The target is a bacterial polymerase beta nucleotidyltransferase domain-containing protein.

Target sequence: MLDIENYQRKIISICQKYRVKSLSIFGSALTEHFNESSDVDFLIELEGAVDGIKRYMNVKFELEELFSRPVDLVMPKSLKNSRIKEYIFSNIKTVYAS

Starting antibody Fv (heavy chain H: and light chain L:, each numbered sequentially; target residues take no prefix): VH: QVQLQESGPGLVKPSETLSLTCTVSGGSDSFRLYRLGWIRQPPGKGLEWIGSIDYSGSTDYNPSLKSRVTISVDTSKNQFSLKMNSMTAADTAVYYCARLRRLFPSPGRGPREEVVDYWGQGTLVTVSS VL: QSALTQPPSVSGAPGQRVAISCTGSSANIGAGNIVHWYQQLPRTAPKLLIYGYGIRRSGVPDRFSGSQSGTSASLVITGLQPEDEADYFCQSTDIITGSIVFGTGTKVTVL

Predicted complex (target, then binder):
């Protein structure tokens, strides 16, 4: 299980820098299966559309640097499968909200 | 912190083979995010990527050098190496080992871009008779 | 072979603004590939300065900024300081070969 609190100040700084509306962690990082080869998964919403792609990628790059591993950023609008959506929202933790 | 240290001969005769080793220490071992690479710089000139390798042994080479370059990794020693055949005076340069961070900018695509996040201090290799 | 083109040198007085261009092609920057920047102080190895879409490496002052559009990128230094005198290199990736491609380098001189 990832100790997300150790990263909280840097997560807040990244989210403010790129005008993130909300950032929530889900997946293996919240479980006992989390290990050194695990990715970190986030649900993300950005404020506004201006430079959205660049902001999305920079958040991804900075979080990957922070956690020293791949990070997946999933936008809620891209979730089409109801079973995947149900899985994600059943075990999720918000780590930033503006 | 990540440290990279080049070792090998500083002088190579024309037509001989250059052999360099880089020892990697410190830092986290996230093999999925990082590769190892060789970059060179002739005195007073620019930077040239030679090639890269990951810990599985998968390599990519600069097409202009590919015919005479071999890069290999020894994971048990945290070392990787450069072998370059048929050296000439034009190959005189500072040789850097480097850690390359893979960037995944597009969903559903493999890593297509890399940035050098750490450089070794470099070793001058002179090709002279 | 296909290097990114930079001016050989730029100069400015302390406190001034300088800009360093980096021009590529449709095979790299023009394909949307990201431009990164390195600073090389005299007789030292390069170090990462800016990566991604303008992300400054830890410890890099906010007077350094990077941007890119079309087939070109730019590094801007505002409030130029004597310690900024160095060589600066851009870097991208070739979409066809997957090769790392560096710029030709720019020497910044502080007057």
């Amino acid at each position: 299980m990832l100790d997300i609190e150790n990263y909280q100040r840097k997560i807040i700084s990244i989210c403010q820098k790129y005008r993130v509306k909300s950032l929530s962690i889900f997946g293996s990082a919240l479980t006992e299966h989390f290990n050194e080869s695990s990715d970190v998964d986030f649900l993300i919403e950005l404020e506004g559309a201006v430079d959205g792609i660049k902001r999305y990628m920079n958040v991804k790059f900075e979080l990957e640097e922070l956690f020293s591993r791949p990070v997946d950023l999933v936008m809620p609008k891209s979730l089409k499968n109801s079973r995947i959506k149900e899985y994600i929202f059943s075990n999720i933790k918000t780590v930033y909200a503006s | 912190q990540v440290q990279l240290q080049e070792s090998g001969p500083g002088l190579v005769k024309p037509s001989e083979t250059l052999s360099l080793t880089c020892t990697v220490s410190g830092g986290s071992d996230s093999f999925r995010l990082y590769r190892l690479g060789w970059i060179r710089q002739p005195p007073g000139k620019g930077l040239e990527w030679i090639g890269s390798i990951d810990y599985s042994g998968s390599t990519d080479y600069n097409p202009s050098l590919k015919s005479r370059v071999t890069i290999s990794v020894d994971t048990s020693k945290n070392q990787f190496s450069l072998k370059m055949n048929s050296m000439t005076a034009a190959d005189t340069a500072v040789y850097y080992c480097a850690r390359l961070r893979r960037l995944f900018p597009s969903p559903g695509r493999g890593p297509r871009e890399e940035v050098v996040d750490y450089w070794g201090q470099g070793t001058l290799v002179t090709v002279s008779s | 072979q296909s290097a990114l083109t930079q001016p050989p040198s730029v100069s400015g007085a302390p406190g001034q603004r300088v800009a360093i261009s980096c021009t590529g092609s449709s095979a790299n920057i023009g394909a949307g590939n990201i431009v990164h920047w390195y600073q090389q102080l005299p007789r030292t190895a390069p170090k990462l300065l800016i990566y991604g879409y303008g992300i400054r490496r830890s410890g890099v002052p906010d007077r350094f900024s990077g941007s890119q559009s079309g087939t070109s990128a730019s590094l801007v230094i505002t409030g130029l300081q004597p310690e900024d005198e160095a060589d600066y290199f851009c870097q991208s990736t070739d979409i066809i070969t997957g090769s790392i491609v560096f710029g030709t380098g720019t020497k910044v001189t502080v007057l």

All structures and effects described here are model predictions, unverified by experiment.

## Position L:53

Q: What does L:Y53→F do in CDR-L2?

A: Predicted affinity is about unchanged, so the starting design remains the current lead. Phenylalanine keeps tyrosine's contacts with K54 and M57 and its backbone hydrogen bond to N58, suggesting that the hydroxyl is dispensable. Elsewhere, H:S106 gains contact with Y56.

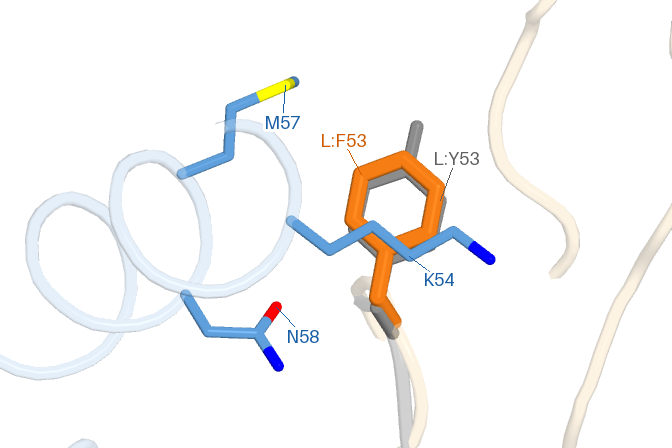
L:Y53→F beside K54, M57 and N58, with the old side chain gray, the new one orange and target residues blue. Each close-up shows one of several predicted models, with close polar atoms joined by dashes; only those that persist from model to model count as bonds in the text.

## Position H:110

Q: How does H:G110→S in CDR-H3 fare?

A: It is expected to enhance affinity and becomes the current lead. Neither residue steadily touches the target, so serine may act by restricting the loop's flexibility. H:S30 trades its hydrogen bond to the S68 backbone for contact with R69, and L:Y51 settles against E65.

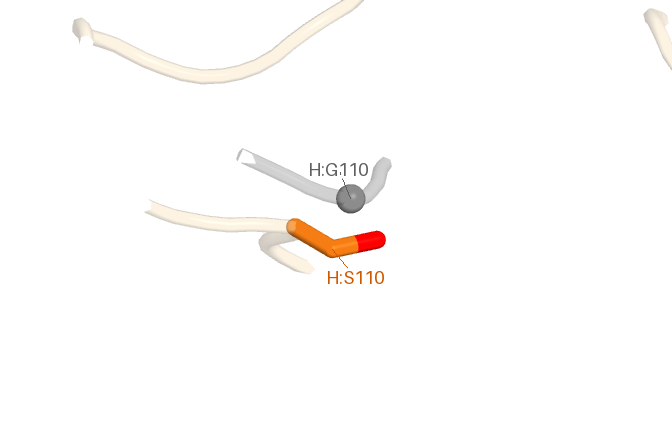
H:G110→S, with no target residue close enough to draw.

## Positions H:30, L:34 and L:51

Q: What follows from H:S30→Q, L:I34→L and L:Y51→I?

A: The predicted effect is strongly negative, and the antibody cannot be placed reliably. In the lead, H:S30 touches R69, L:I34 touches F61, and the framework residue L:Y51 hydrogen-bonds to E65. Isoleucine cannot make that bond, though any of the mutations could be responsible.

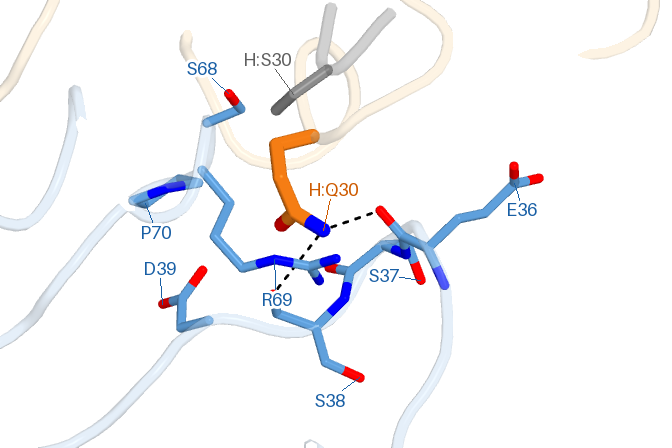
H:S30→Q with target residues including D39, S68, R69 and P70.

## Positions H:30, L:53 and L:55

Q: What about H:S30→Y, L:Y53→L and L:I55→H?

A: This mutant is expected to reduce affinity sharply, and its binding mode is uncertain. It adds bulk beside R69, removes the ring lying along K54, M57, N58 and F61, and puts a polar group where L:I55 meets N58, F61 and E62. These effects cannot be separated.

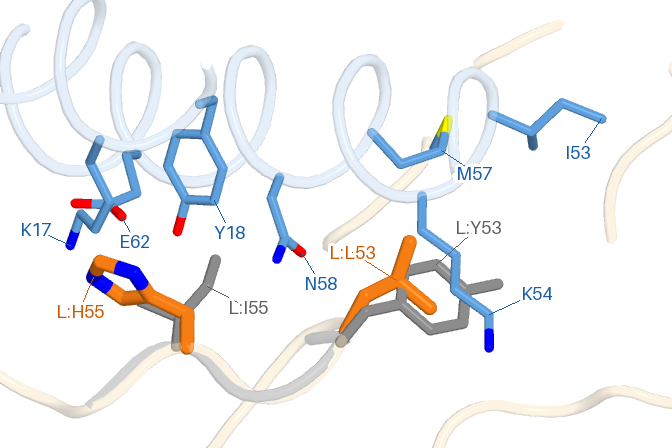
L:Y53→L and L:I55→H overlaid on the lead's pose, near K54, M57, N58 and E62.

## Position L:54

Q: What happens with L:G54→R in CDR-L2?

A: The predicted effect is very negative, with no dependable placement on the target. The glycine makes no steady contact but sits between the contact residues L:Y53 and L:I55. Arginine may crowd this stretch or disfavor a backbone shape that glycine allows.

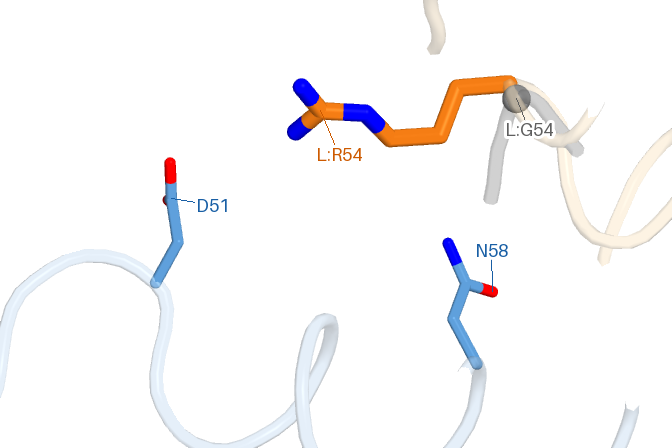
L:G54→R overlaid on the lead's pose, near D51 and N58.

## Position L:53 again

Q: What is the effect of L:Y53→R?

A: It is expected to reduce affinity greatly, leaving the complex poorly defined. Tyrosine lies against K54, M57, N58 and F61. Since phenylalanine is tolerated, this patch probably favors an aromatic ring over a flexible, positive side chain close to K54.

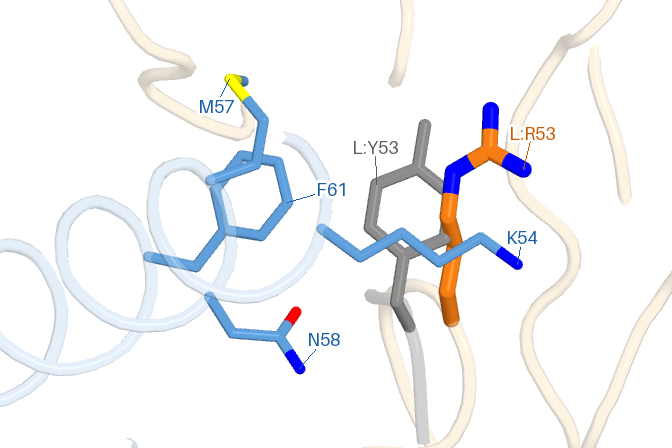
L:Y53→R overlaid on the lead's pose, with K54, M57, N58 and F61.

## Positions H:105, H:107 and L:51

Q: How do H:P105→L, H:P107→S and L:Y51→W perform together?

A: The predicted effect is positive, and all are carried into the new lead. In CDR-H3, H:L105 reaches P70, a nonpolar contact that proline lacked, while position H:107 stays clear of the target. L:W51 rests on F61, giving up tyrosine's hydrogen bond to E65.

H:D29 and the H:S30 backbone gain hydrogen bonds with S68, whereas E65 loses its salt bridge with L:R57 and its close fit against H:R101. No single mutation can be credited.

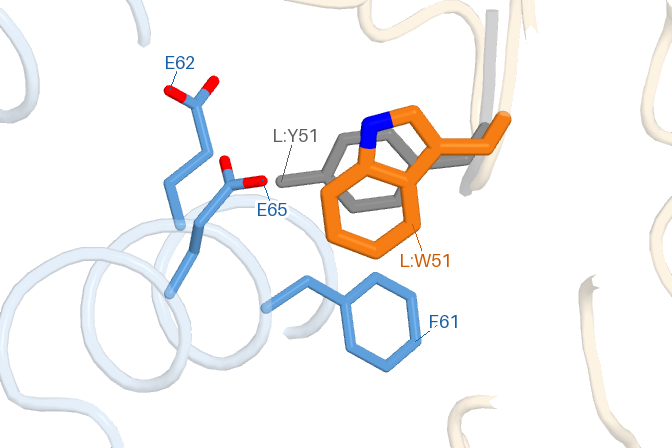
L:Y51→W with F61, E62 and E65.

## Positions H:101, H:103 and H:105

Q: What comes of H:R101→K, H:L103→Q and H:L105→D in CDR-H3?

A: Together they are expected to reduce affinity markedly. Arginine hydrogen-bonds to the F61 backbone and forms a salt bridge with E64, whereas lysine only grazes F61 and E65, so charge alone seems insufficient. H:Q103 still touches F61, but charged H:D105 loses P70. H:F104 also leaves M57, though L:W51 gains contact with E65.

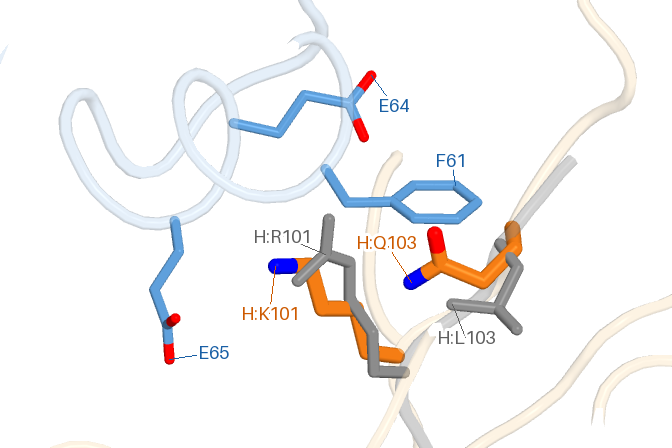
H:R101→K and H:L103→Q with F61, E64 and E65.

## Positions H:32, H:33 and L:55

Q: What if H:R32→Y, H:L33→Y and L:I55→Y are combined?

A: The predicted effect is heavily negative, and no reliable complex emerges. Tyrosine cannot reproduce the salt bridge from H:R32 in CDR-H1 to D39. The other rings may be too bulky where H:L33 fits against E64, S68, R69 and P70, and L:I55 against N58, F61 and E62.

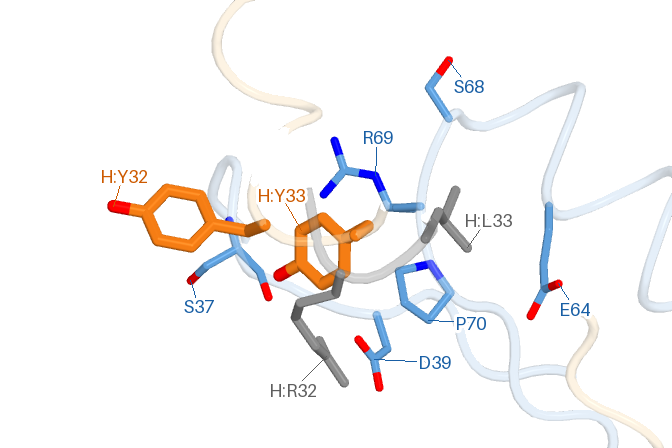
H:R32→Y and H:L33→Y overlaid on the lead's pose, near D39, E64, S68, R69 and P70.

## Positions L:34, L:51 and L:53

Q: How does the mutant with L:I34→E, L:W51→R and L:Y53→D do?

A: It is expected to reduce affinity severely, and its position on the target is unresolved. L:I34 and L:W51 cover F61 in the lead, while L:Y53 covers K54, M57 and N58. Burying charges against nonpolar F61 and M57 is probably costly.

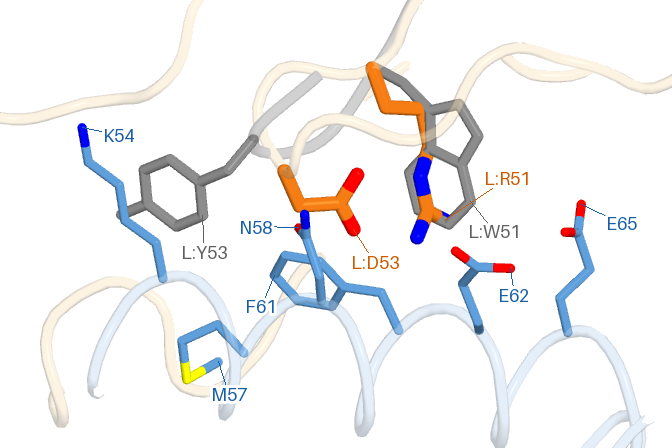
L:Y53→D and L:W51→R overlaid on the lead's pose, near K54, M57, F61 and E65.

## Positions H:29, H:112 and L:51

Q: What results from H:D29→I, H:R112→Y and L:W51→Y?

A: This combination is expected to enhance affinity and becomes the current lead. The restored L:Y51 exchanges F61 contact for a hydrogen bond to E65. L:R57 regains its salt bridge with E65, and H:R101 leans on F61.

Neither H:I29 nor H:Y112 steadily touches the target, and the hydrogen bonds from positions H:29 and H:30 to S68 disappear. Renewed pairing with E65 may outweigh that loss, but the reversion is not tested alone.

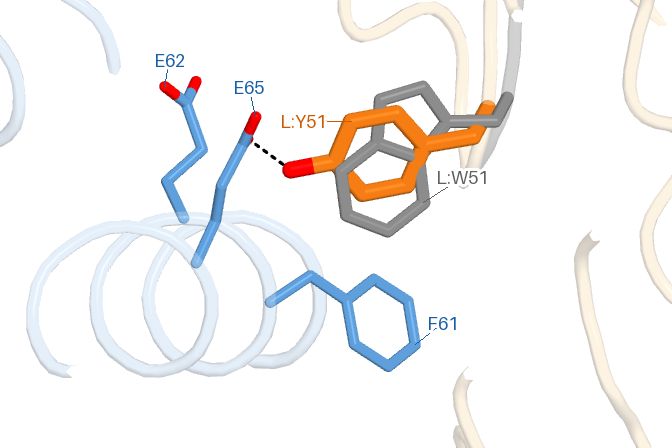
L:W51→Y with F61, E62 and E65.

## Positions H:31, L:34 and L:96

Q: What do H:F31→N, L:I34→A and L:I96→S do?

A: Their predicted effect is strongly negative. Alanine in CDR-L1 no longer reaches F61. H:R101 and H:F104 also lose close contact with that ring, shifting toward E65 and P70 respectively, and H:F104 leaves M57. H:N31 merely brushes S68. H:F31 and L:I96 make no steady target contact but may support their loops.

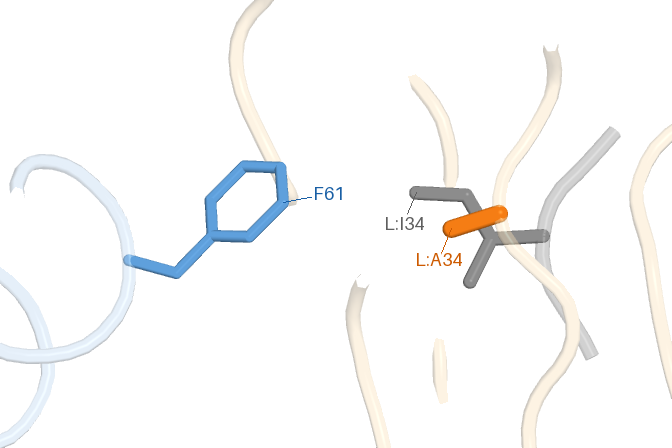
L:I34→A beside F61.

## Positions H:30, H:101 and L:51

Q: And H:S30→N with H:R101→N and L:Y51→H?

A: A large reduction in affinity is expected, with no trustworthy binding mode. H:S30 is only marginally in contact. The likelier causes are that neutral asparagine cannot replace arginine's salt bridge to E64, and that histidine may fall short of E65.

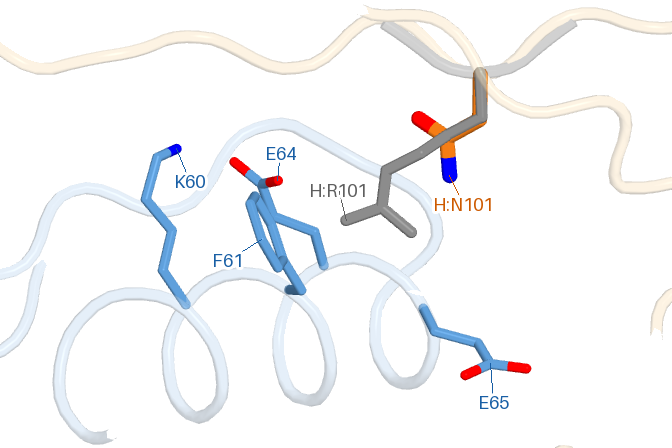
H:R101→N overlaid on the lead's pose, with K60, F61, E64 and E65.

## Positions H:34, H:101 and L:53

Q: Where do H:Y34→W, H:R101→Q and L:Y53→M lead?

A: The predicted effect is sharply negative, and the antibody's placement is doubtful. The mutations enlarge the ring touching S68, remove the charge paired with E64, and take away the ring along K54, M57, N58 and F61. Any of these could matter.

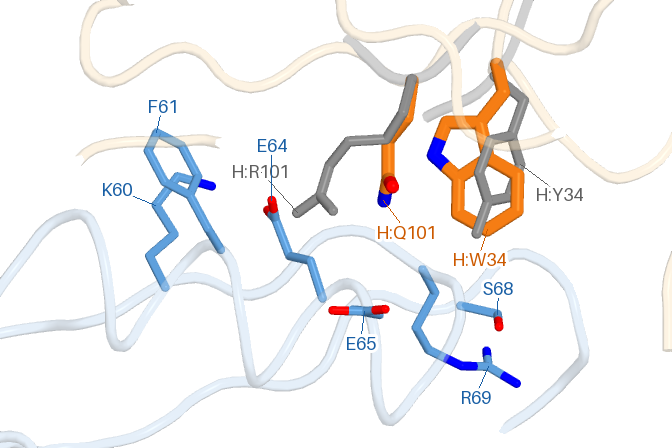
H:R101→Q and H:Y34→W overlaid on the lead's pose, near F61, E64, E65 and S68.

## Positions H:101, H:104 and L:34

Q: How do H:R101→K, H:F104→Y and L:I34→W fare?

A: They are expected to reduce affinity substantially. Lysine keeps the hydrogen bond to the F61 backbone but loses the E64 salt bridge. H:Y104 only skims M57 and F61, where phenylalanine sits snugly. L:W34 touches both, perhaps displacing its neighbors, as L:Y53 leaves F61 and H:L105 leaves P70.

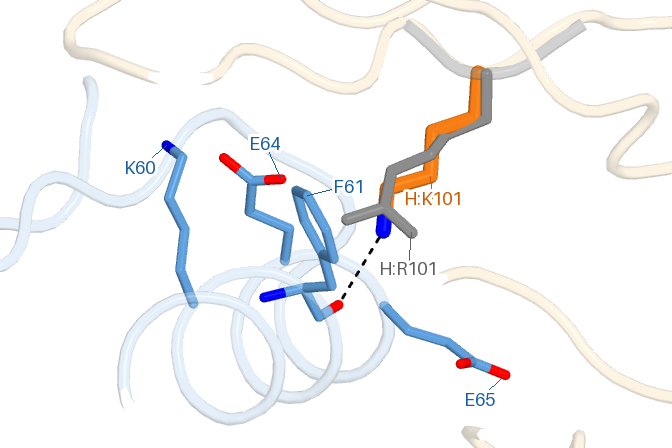
H:R101→K with K60, F61, E64 and E65.

## Position H:34

Q: What does H:Y34→L do in CDR-H1?

A: The predicted effect is large and negative. Leucine loses tyrosine's contact with S68. H:R101 also gives up its E64 salt bridge and its fit against F61, moving onto E65, while H:F104 leaves M57. The tyrosine may therefore help hold CDR-H3 in position.

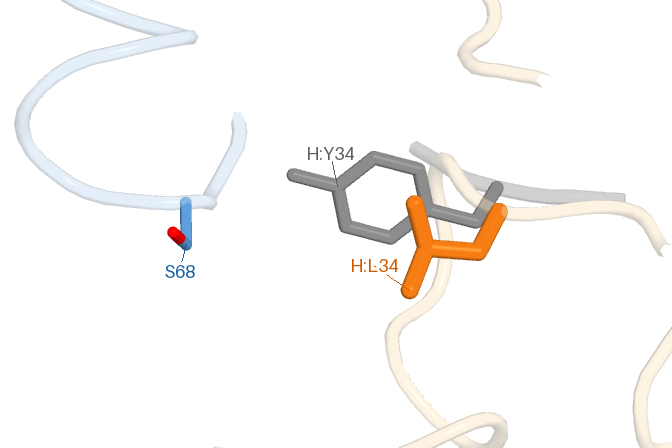
H:Y34→L beside S68.

## Position L:99

Q: What is the outcome of L:S99→A in CDR-L3?

A: The predicted effect is roughly neutral, and the current lead stands. Neither residue steadily contacts the target, so the hydroxyl appears to matter little.

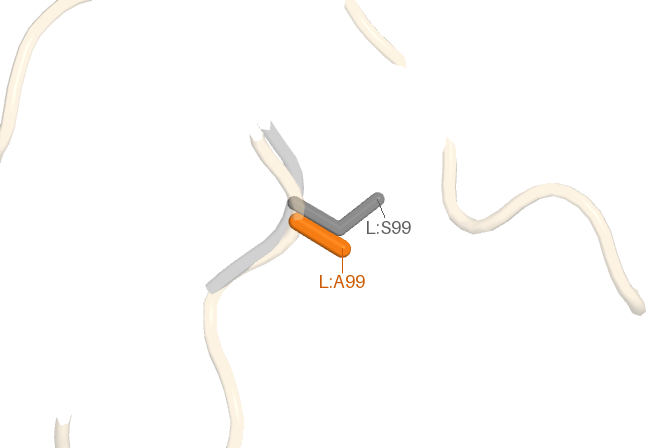
L:S99→A, with no target residue close enough to draw.

## Positions H:33, H:105 and L:52

Q: What happens with H:L33→R, H:L105→P and L:G52→N?

A: This mutant is expected to reduce affinity greatly, and its binding geometry is unclear. H:L33 touches E64, S68 and R69, and arginine there might be repelled by R69. Proline replaces the leucine that reaches P70, and asparagine adds bulk where glycine just skirts N58 and F61. The cause is not isolated.

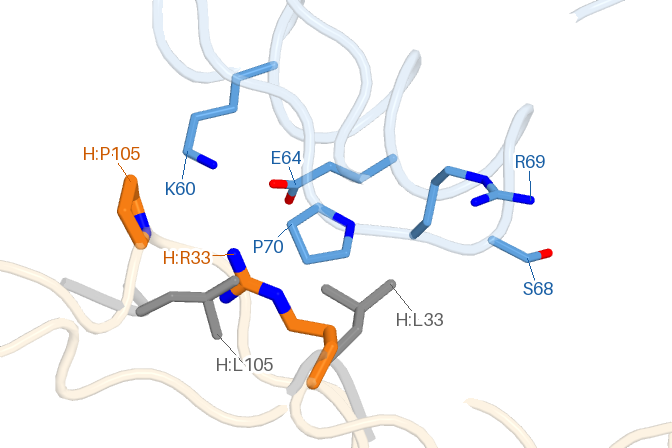
H:L33→R and H:L105→P overlaid on the lead's pose, near E64, S68, R69 and P70.

## The resulting design

The best design is the current lead, carrying H:D29→I, H:P105→L, H:P107→S, H:G110→S and H:R112→Y, with L:Y51 restored. Its interface is modelled with confidence, and its predicted affinity is far better than the starting design's.

Final sequence: VH: QVQLQESGPGLVKPSETLSLTCTVSGGSISFRLYRLGWIRQPPGKGLEWIGSIDYSGSTDYNPSLKSRVTISVDTSKNQFSLKMNSMTAADTAVYYCARLRRLFLSSGRSPYEEVVDYWGQGTLVTVSS VL: QSALTQPPSVSGAPGQRVAISCTGSSANIGAGNIVHWYQQLPRTAPKLLIYGYGIRRSGVPDRFSGSQSGTSASLVITGLQPEDEADYFCQSTDIITGSIVFGTGTKVTVL

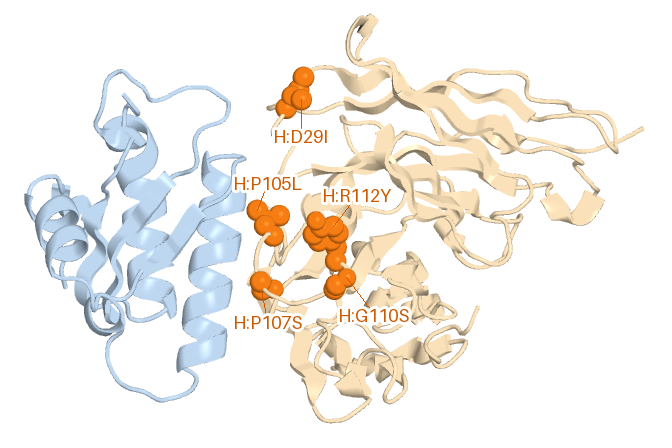
The final complex, with the target pale blue, the antibody pale orange and side chains that differ from the start as orange spheres.

## What the target wants

The predictions favor nonpolar cover for the helical patch around M57 and F61, supplied by H:L103, H:F104, L:I34, L:I55 and an aromatic ring at L:53. The neighboring acids call for polar partners: arginine at H:101 for E64, and L:Y51 and L:R57 for E65, although tryptophan at L:51 also appears in an improved mutant. On the target's loops, the favored arrangement pairs H:R32 with D39 and sets H:L33 against S68 and R69, H:Y34 against S68, and H:L105 against P70.

The clearest changes to avoid, each predicted to be costly alone, are arginine at L:53 or L:54 and leucine at H:34. Evidence from combined mutations also argues against replacing H:R101, even with lysine, and against placing charges on the nonpolar patch. Residues away from the target deserve attention too, since serine at H:110 is expected to enhance affinity without a steady contact of its own.